Student: The target is a DUF2325 domain-containing protein, with this sequence: MSILLLGGMDRLERHYLNEANQRGINLKVFTKPTKEIGRKIGKVDAIVIFTDKVSHSIKHEIISFARAKGIPFFMYHSCGLCTLRKCLDSIKNLKQKGGLA

The starting binder is a nanobody, numbered sequentially along its chain: EVQLLESGGGEVQPGGSLRLSCAASGFTFSDYYMSWYRQAPGKQREWVSTITTDGEAFYAESVKGRFTISRDNAKNTLYLQMSSLRAEDTAVYYCAKGGEPDGGTFGDPRAYDYWGQGTLVTVKP

Predicted starting complex, target first:
């Protein structure tokens, strides 16, 4: 499973990666995304946006891209490790409930 | 108990307008993303619009510029103002509550834990 994380705190990036690795998730982290990010997010299974750390226009562009490509996306206000753990577990649960896609 | 009750559906001529309402109870309304979905006969349920806890609105491309989502947190009510209605807008419209406080997604109905019974909108050909 490959997940793209947009936003978050620079200090926590290594911790984000560790949490994902413990769950068998390949996480790519962009704490400072730009409008060009759509060209860099090739094949991912889901996109997570920490909205407090992502500009309004970039957030809107990423969501538009994700919907056009059929990529699930998830938005959370806070960007702490507790939030990351919760969202990684939620994405895994949604994949299991969706089952045979 | 969580309840969502849609109203405001009906028959309308092409180019007409309707305002849908969804009365919510049994949860802290202001803490959750809220969405409208619709289902036309013989089709899958389709995302229409989402409003975040901060009041930011997102729309399906097919309804952009014609539909306006809003919420009144004091009245625990979600709204959908529909204008310039077309025959392809004919569907049962559903109000949906996000499954997580202060966060969420749209487009995937599995991320919504409670749904209303729906209100029918018919746009005459």
């Amino acid at each position: 499973m490959s997940i793209l994380l947009l936003g978050g705190m620079d200090r926590l990036e290594r911790h984000y990666l560790n949490e994902a690795n413990q769950r068998g998730i390949n996480l790519k982290v962009f704490t400072k995304p730009t409008k060009e990010i759509g060209r860099k997010i090739g094949k991912v299974d889901a996109i997570v946006i920490f909205t407090d750390k992502v500009s309004h226009s970039i957030k809107h562009e990423i969501i538009s891209f994700a919907r056009a490509k059929g990529i699930p996306f998830f938005m959370y206000h806070s960007c702490g490790l507790c939030t990351l753990r919760k969202c990684l577990d939620s994405i895994k649960n949604l994949k299991q409930k969706g089952g045979l896609a | 108990e969580v309840q969502l009750l849609e109203s405001g559906g009906g028959e309308v001529q092409p180019g007409g307008s309707l305002r849908l309402s969804c009365a919510a109870s049994g949860f802290t309304f202001s803490d959750y993303y809220m969405s409208w979905y619709r289902q036309a006969p013989g089709k899958q349920r389709e995302w229409v619009s989402t409003i975040t806890t901060d009041g930011e609105a997102f729309y399906a491309e097919s309804v952009k510029g014609r539909f306006t989502i809003s919420r009144d947190n004091a009245k625990n009510t979600l709204y959908l103002q529909m204008s310039s209605l077309r025959a392809e807008d004919t569907a049962v419209y559903y109000c949906a509550k996000g499954g997580e406080p202060d966060g969420g997604t749209f487009g995937d109905p599995r991320a919504y834990d409670y749904w209303g019974q729906g209100t029918l909108v018919t746009v005459k050909p």

Where do they meet?

Tutor: The nanobody's CDR3 lies along the target strand from F73 to Y76, while CDR2 reaches the target helix carrying H56, K59, H60 and I63. Every structure and binding outcome here is a prediction, with nothing measured.

Student: What does R110E, in the binder's CDR3, do?

Tutor: It reduces predicted binding. The starting arginine only grazes target K97, G98 and G99, and with glutamate the nanobody has no reliable placement, so there are no new contacts to interpret.

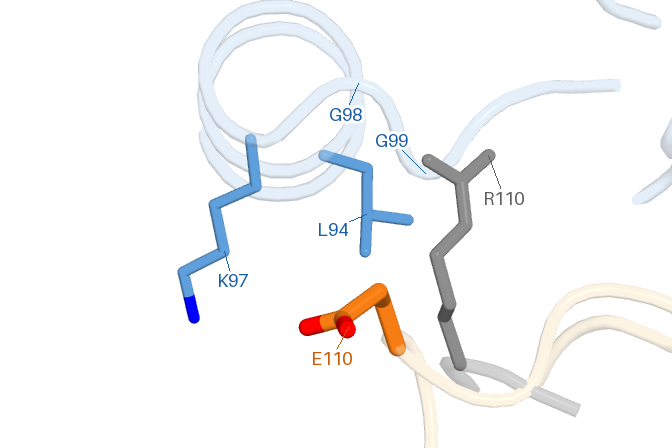
R110E near target K97, G98 and G99, with the old side chain gray, the new one orange and target residues blue. Dashes in these pictures mark polar contacts in a single prediction; the text counts only contacts that most of the models share.

Student: And R110S?

Tutor: This candidate is also a poorer predicted binder than the start, and its pose is uncertain. Serine is neutral, so an added negative charge cannot explain both results.

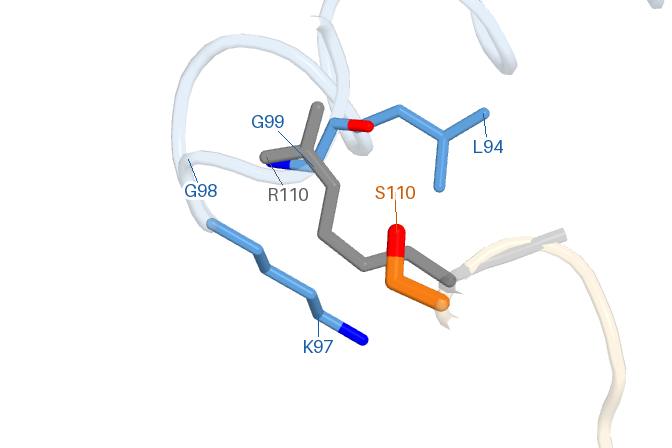
R110S beside target L94, K97, G98 and G99.

Student: What about E56Q in CDR2?

Tutor: The modelled interface deteriorates sharply. Binder E56 forms a salt bridge with target K59, and both touches and hydrogen-bonds to target H56. Glutamine has a similar shape but yields no dependable pose, which suggests that the charge matters.

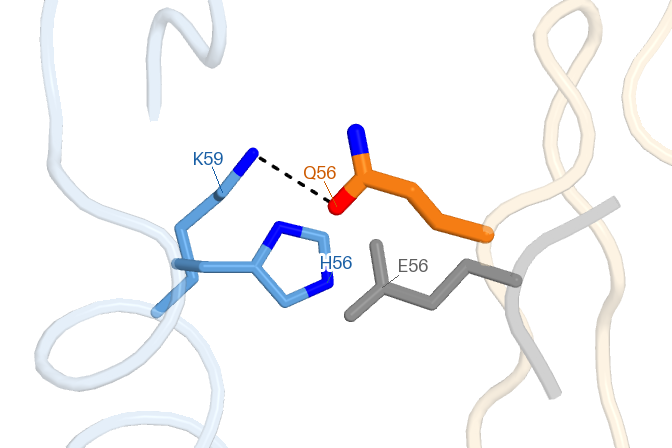
E56Q with target H56 and K59.

Student: How does F106N in CDR3 fare?

Tutor: Predicted binding is weaker. The phenylalanine rests against target I63, F73 and M75, a hydrophobic patch spanning helix and strand. Small, polar asparagine probably covers it poorly, and the candidate cannot be placed with confidence.

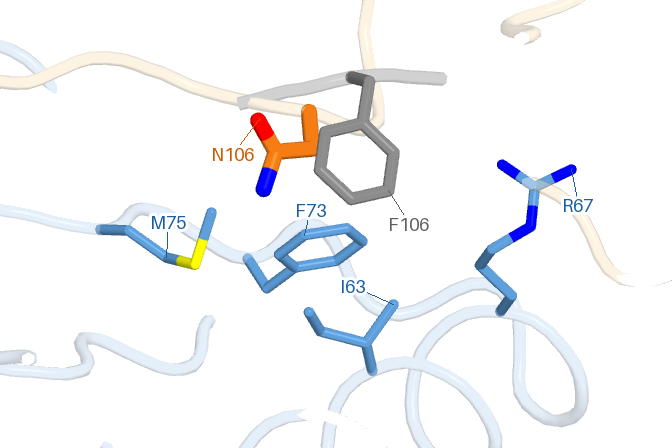
F106N among target I63, R67, F73 and M75.

Student: What happens with R110A?

Tutor: It is computed to be strongly unfavorable, with no trustworthy pose. Alanine removes most of the side chain, though arginine's faint contact with target K97 to G99 doesn't explain so large a loss.

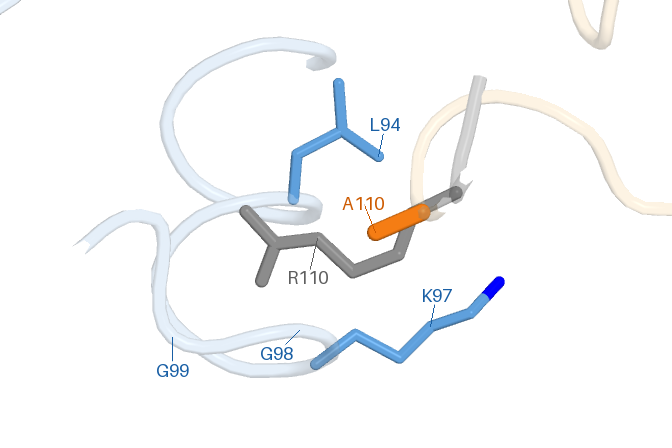
R110A near target L94, K97, G98 and G99.

Student: And Y33K, in CDR1?

Tutor: Predicted binding is reduced, so the start remains the current lead. Binder Y33 lies against target M75, whereas the lysine candidate has no settled position. An aromatic face likely suits methionine better than a flexible, charged chain does.

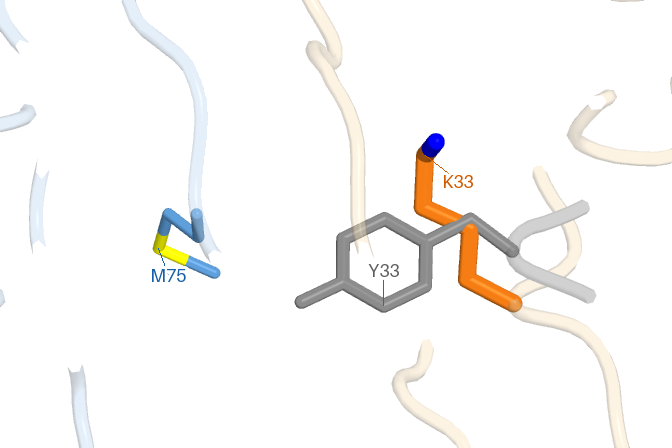
Y33K beside target M75.

Student: What does R110L do?

Tutor: The modelled interface improves, and this becomes the current lead. Where arginine only brushed the target, L110 sits against target G98 and makes a backbone hydrogen bond to K97. Binder D108 gains a hydrogen bond to the backbone of target L100, and binder A111 meets target L94. Meanwhile, binder E56 loses target H56, and binder F106 loses target I63. Position 110 may favor nonpolar bulk, which arginine's long stem supplies better than glutamate, serine or alanine.

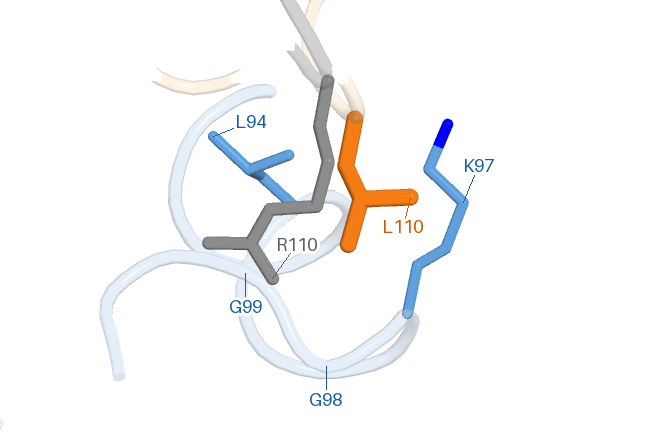
R110L with target L94, K97, G98 and G99.

Student: What about D54P and E56N together, in CDR2?

Tutor: The pair makes a much poorer predicted binder, whose placement is unresolved. In the current lead, D54 skims target H77, while E56 pairs with target K59 and hydrogen-bonds to H60. Losing that charge would fit the E56Q result, but proline may also distort the loop, and the effects cannot be separated.

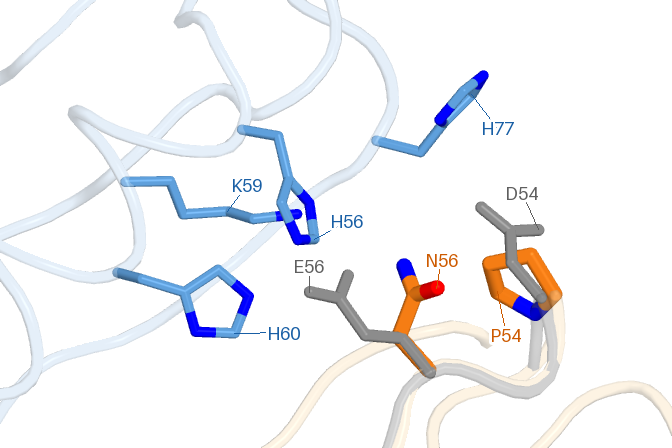
D54P and E56N laid onto the earlier design's pose, with target H56, K59, H60 and H77.

Student: How does E100F in CDR3 compare?

Tutor: Predicted binding is essentially unchanged, so the current lead stays. Glutamate touches target Y76 and hydrogen-bonds to it and S90, while phenylalanine leans on target F74 and S90. Binder L110 also loses its bond to target K97, and binder K64 comes near the like-charged target R67. The gains and losses may simply cancel.

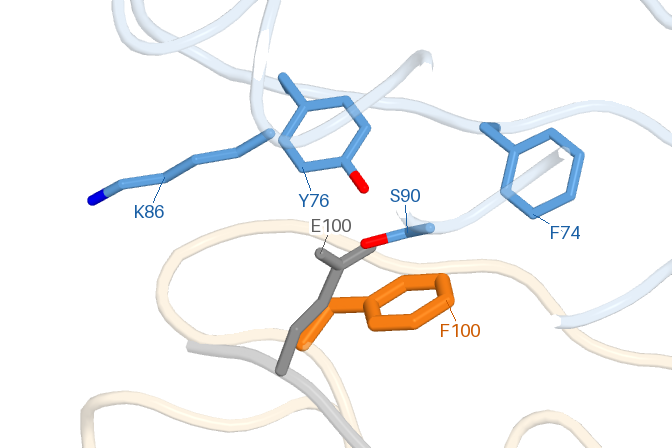
E100F among target F74, Y76, K86 and S90.

Student: And D108L, in the same loop?

Tutor: Predicted binding is stronger, and the mutation joins R110L in the current lead. Aspartate's bond to the backbone of target L100 gives way to nonpolar contact with target P72. Binder D54 gains a hydrogen bond to target H77, while binder L110 lets go of target K97 and G98. The benefit could come from the new packing or from the wider rearrangement.

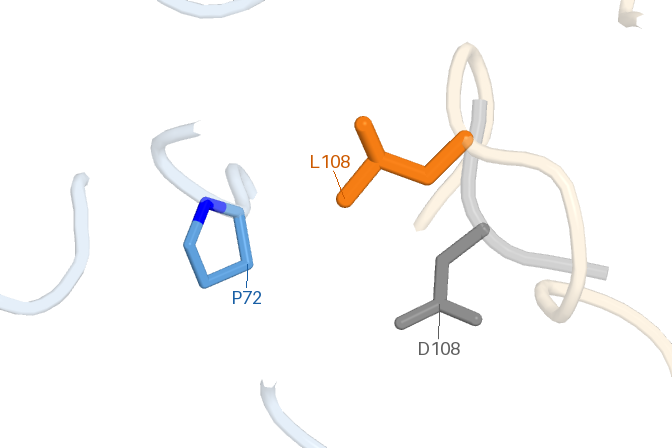
D108L near target P72, with the old binder laid onto the new pose.

Student: What if arginine returns, with L110R?

Tutor: The modelled interface deteriorates. Leucine has no persistent target contact in the current lead, whereas arginine reaches target G99, so the local contacts don't explain it. Binder D54 loses its bond to target H77, which hints at an indirect effect on how the nanobody sits.

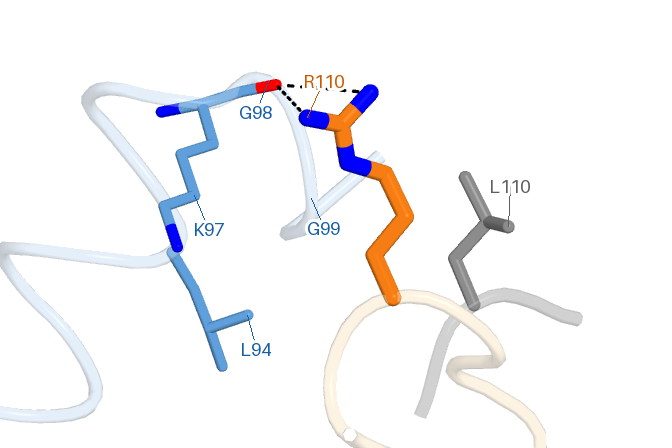
L110R near target L94, K97, G98 and G99, with the old binder laid onto the new pose.

Student: What comes of combining E100F and L108N?

Tutor: This candidate is a better predicted binder and becomes the current lead. Binder position 100 exchanges its hydrogen bond and contact with target Y76 for packing against F74, S90 and L94, a largely nonpolar surface. Binder position 108 leaves target P72 and hydrogen-bonds to the backbone of G99. Binder D102 gains a salt bridge with target K86, and binder F106 replaces framework W47 against target R67. Since E100F alone made little difference earlier, its value may depend on its neighbors, but neither mutation can take sole credit.

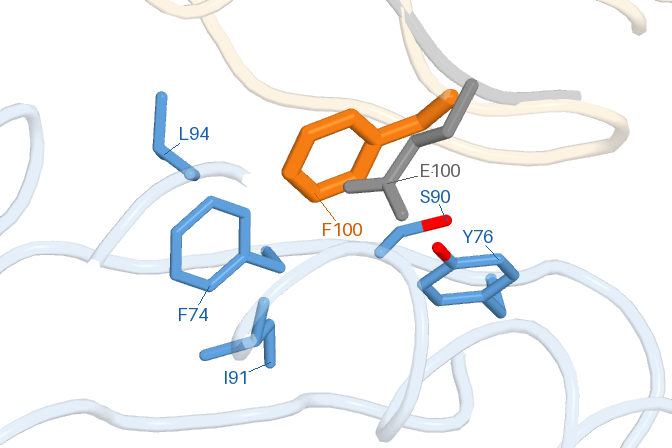
E100F with target F74, Y76, S90, I91 and L94, the old binder laid onto the new pose.

Student: What does T105I in CDR3 do?

Tutor: Predicted binding is greatly reduced. Threonine touches target F74 and hydrogen-bonds to the backbone of F73. Isoleucine keeps F74 and adds target P72, but loses that bond. The salt bridge to target K86 also goes, as do binder F58's contact with target H60 and binder F106's with target I63. Threonine's hydroxyl probably helps align the loop with the strand.

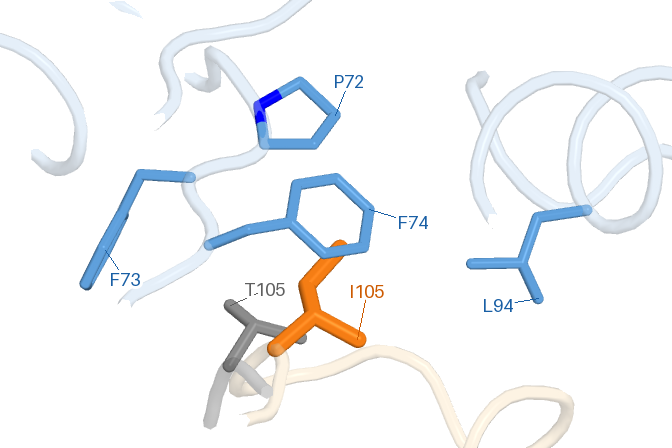
T105I beside target P72, F73, F74 and L94.

Student: And F58I, in CDR2?

Tutor: That mutation is computed to be highly unfavorable. The ring spans target H60, I63 and M75, while isoleucine holds no lasting contact, and binder E56 loses its bond to target H60. Hydrophobicity without the ring's reach appears insufficient.

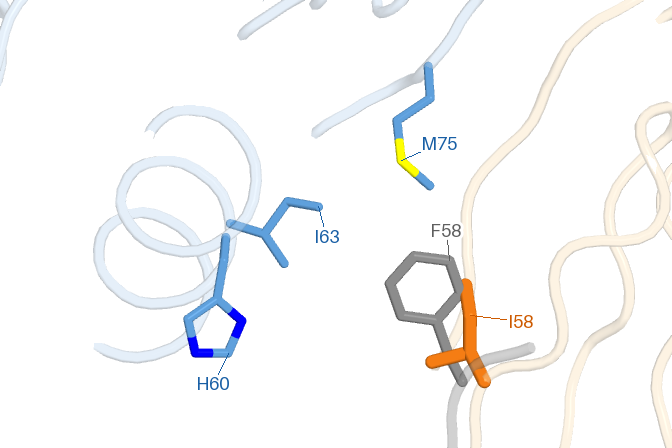
F58I with target H60, I63 and M75.

Student: How about F106I?

Tutor: Predicted binding is far weaker. In the current lead, F106 nestles among target I63, R67, F73 and M75, and isoleucine retains only F73. Binder F58 also loses target H60, and binder L110 loses target G99. Together with F106N, this suggests that bridging helix and strand takes a broad ring.

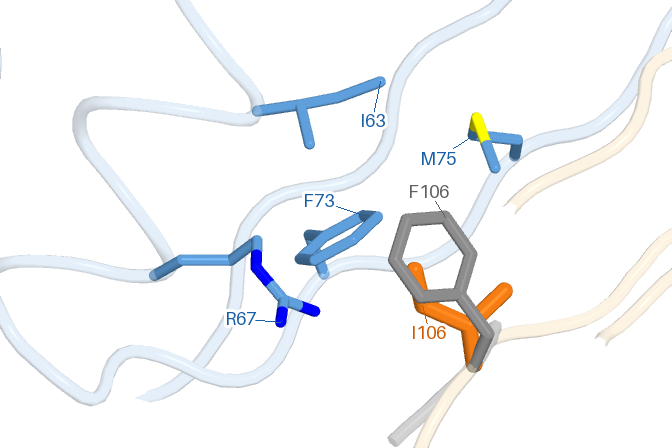
F106I among target I63, R67, F73 and M75.

Student: What happens with D102Y in CDR3?

Tutor: The modelled interface deteriorates markedly. Aspartate's salt bridge with target K86 disappears, and a main-chain hydrogen bond forms with the backbone of target H77. That bond makes no use of the tyrosine ring and apparently cannot replace the charge pair.

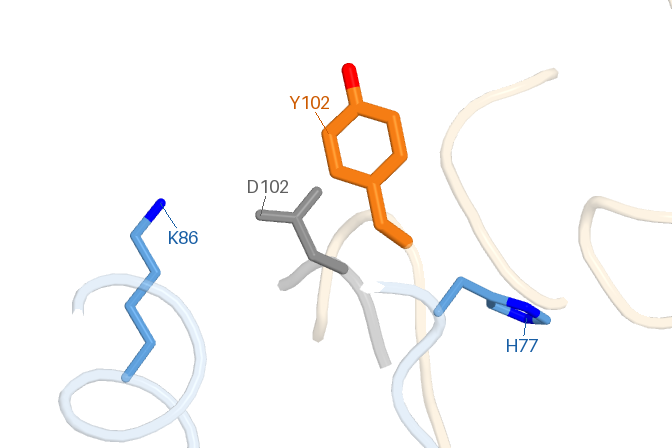
D102Y with target H77 and K86.

Student: Which candidate ranks highest overall?

Tutor: The one carrying E100F, D108N and R110L relative to the start, which it far exceeds in predicted binding. Its sequence is: EVQLLESGGGEVQPGGSLRLSCAASGFTFSDYYMSWYRQAPGKQREWVSTITTDGEAFYAESVKGRFTISRDNAKNTLYLQMSSLRAEDTAVYYCAKGGFPDGGTFGNPLAYDYWGQGTLVTVKP

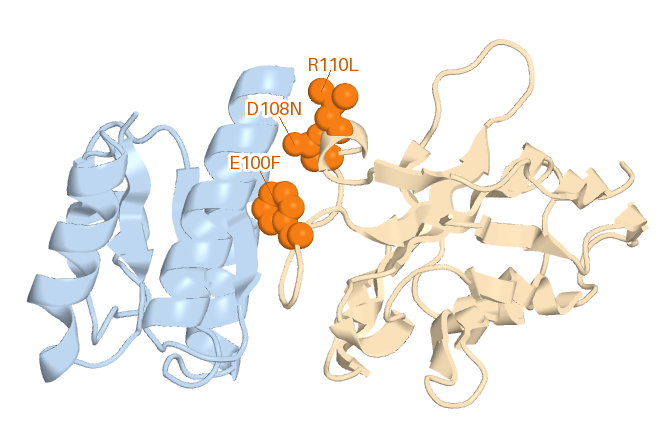
The whole final complex, with the target pale blue, the binder pale orange and the side chains that differ from the start as orange spheres.

Student: So what does this target want from a binder?

Tutor: The predictions favor aromatic rings at binder positions 33, 58 and 106, gathered around target M75, with the latter two reaching I63. Along the target strand, they favor hydrogen bonds to the backbone from binder G104 and T105. Acidic side chains at binder 56 and 102 suit target K59 and K86. Leucine is the preferred residue among those tried at binder 110, and binder F100 and N108 are favored as a pair, one covering target F74 and L94 and the other bonding to the backbone of G99.

They argue against removing those acidic charges, swapping the rings for aliphatic or polar side chains, or placing a small or charged residue at 110. Extra hydrophobic contact is also a poor trade in these models when it costs T105 its hydrogen bond.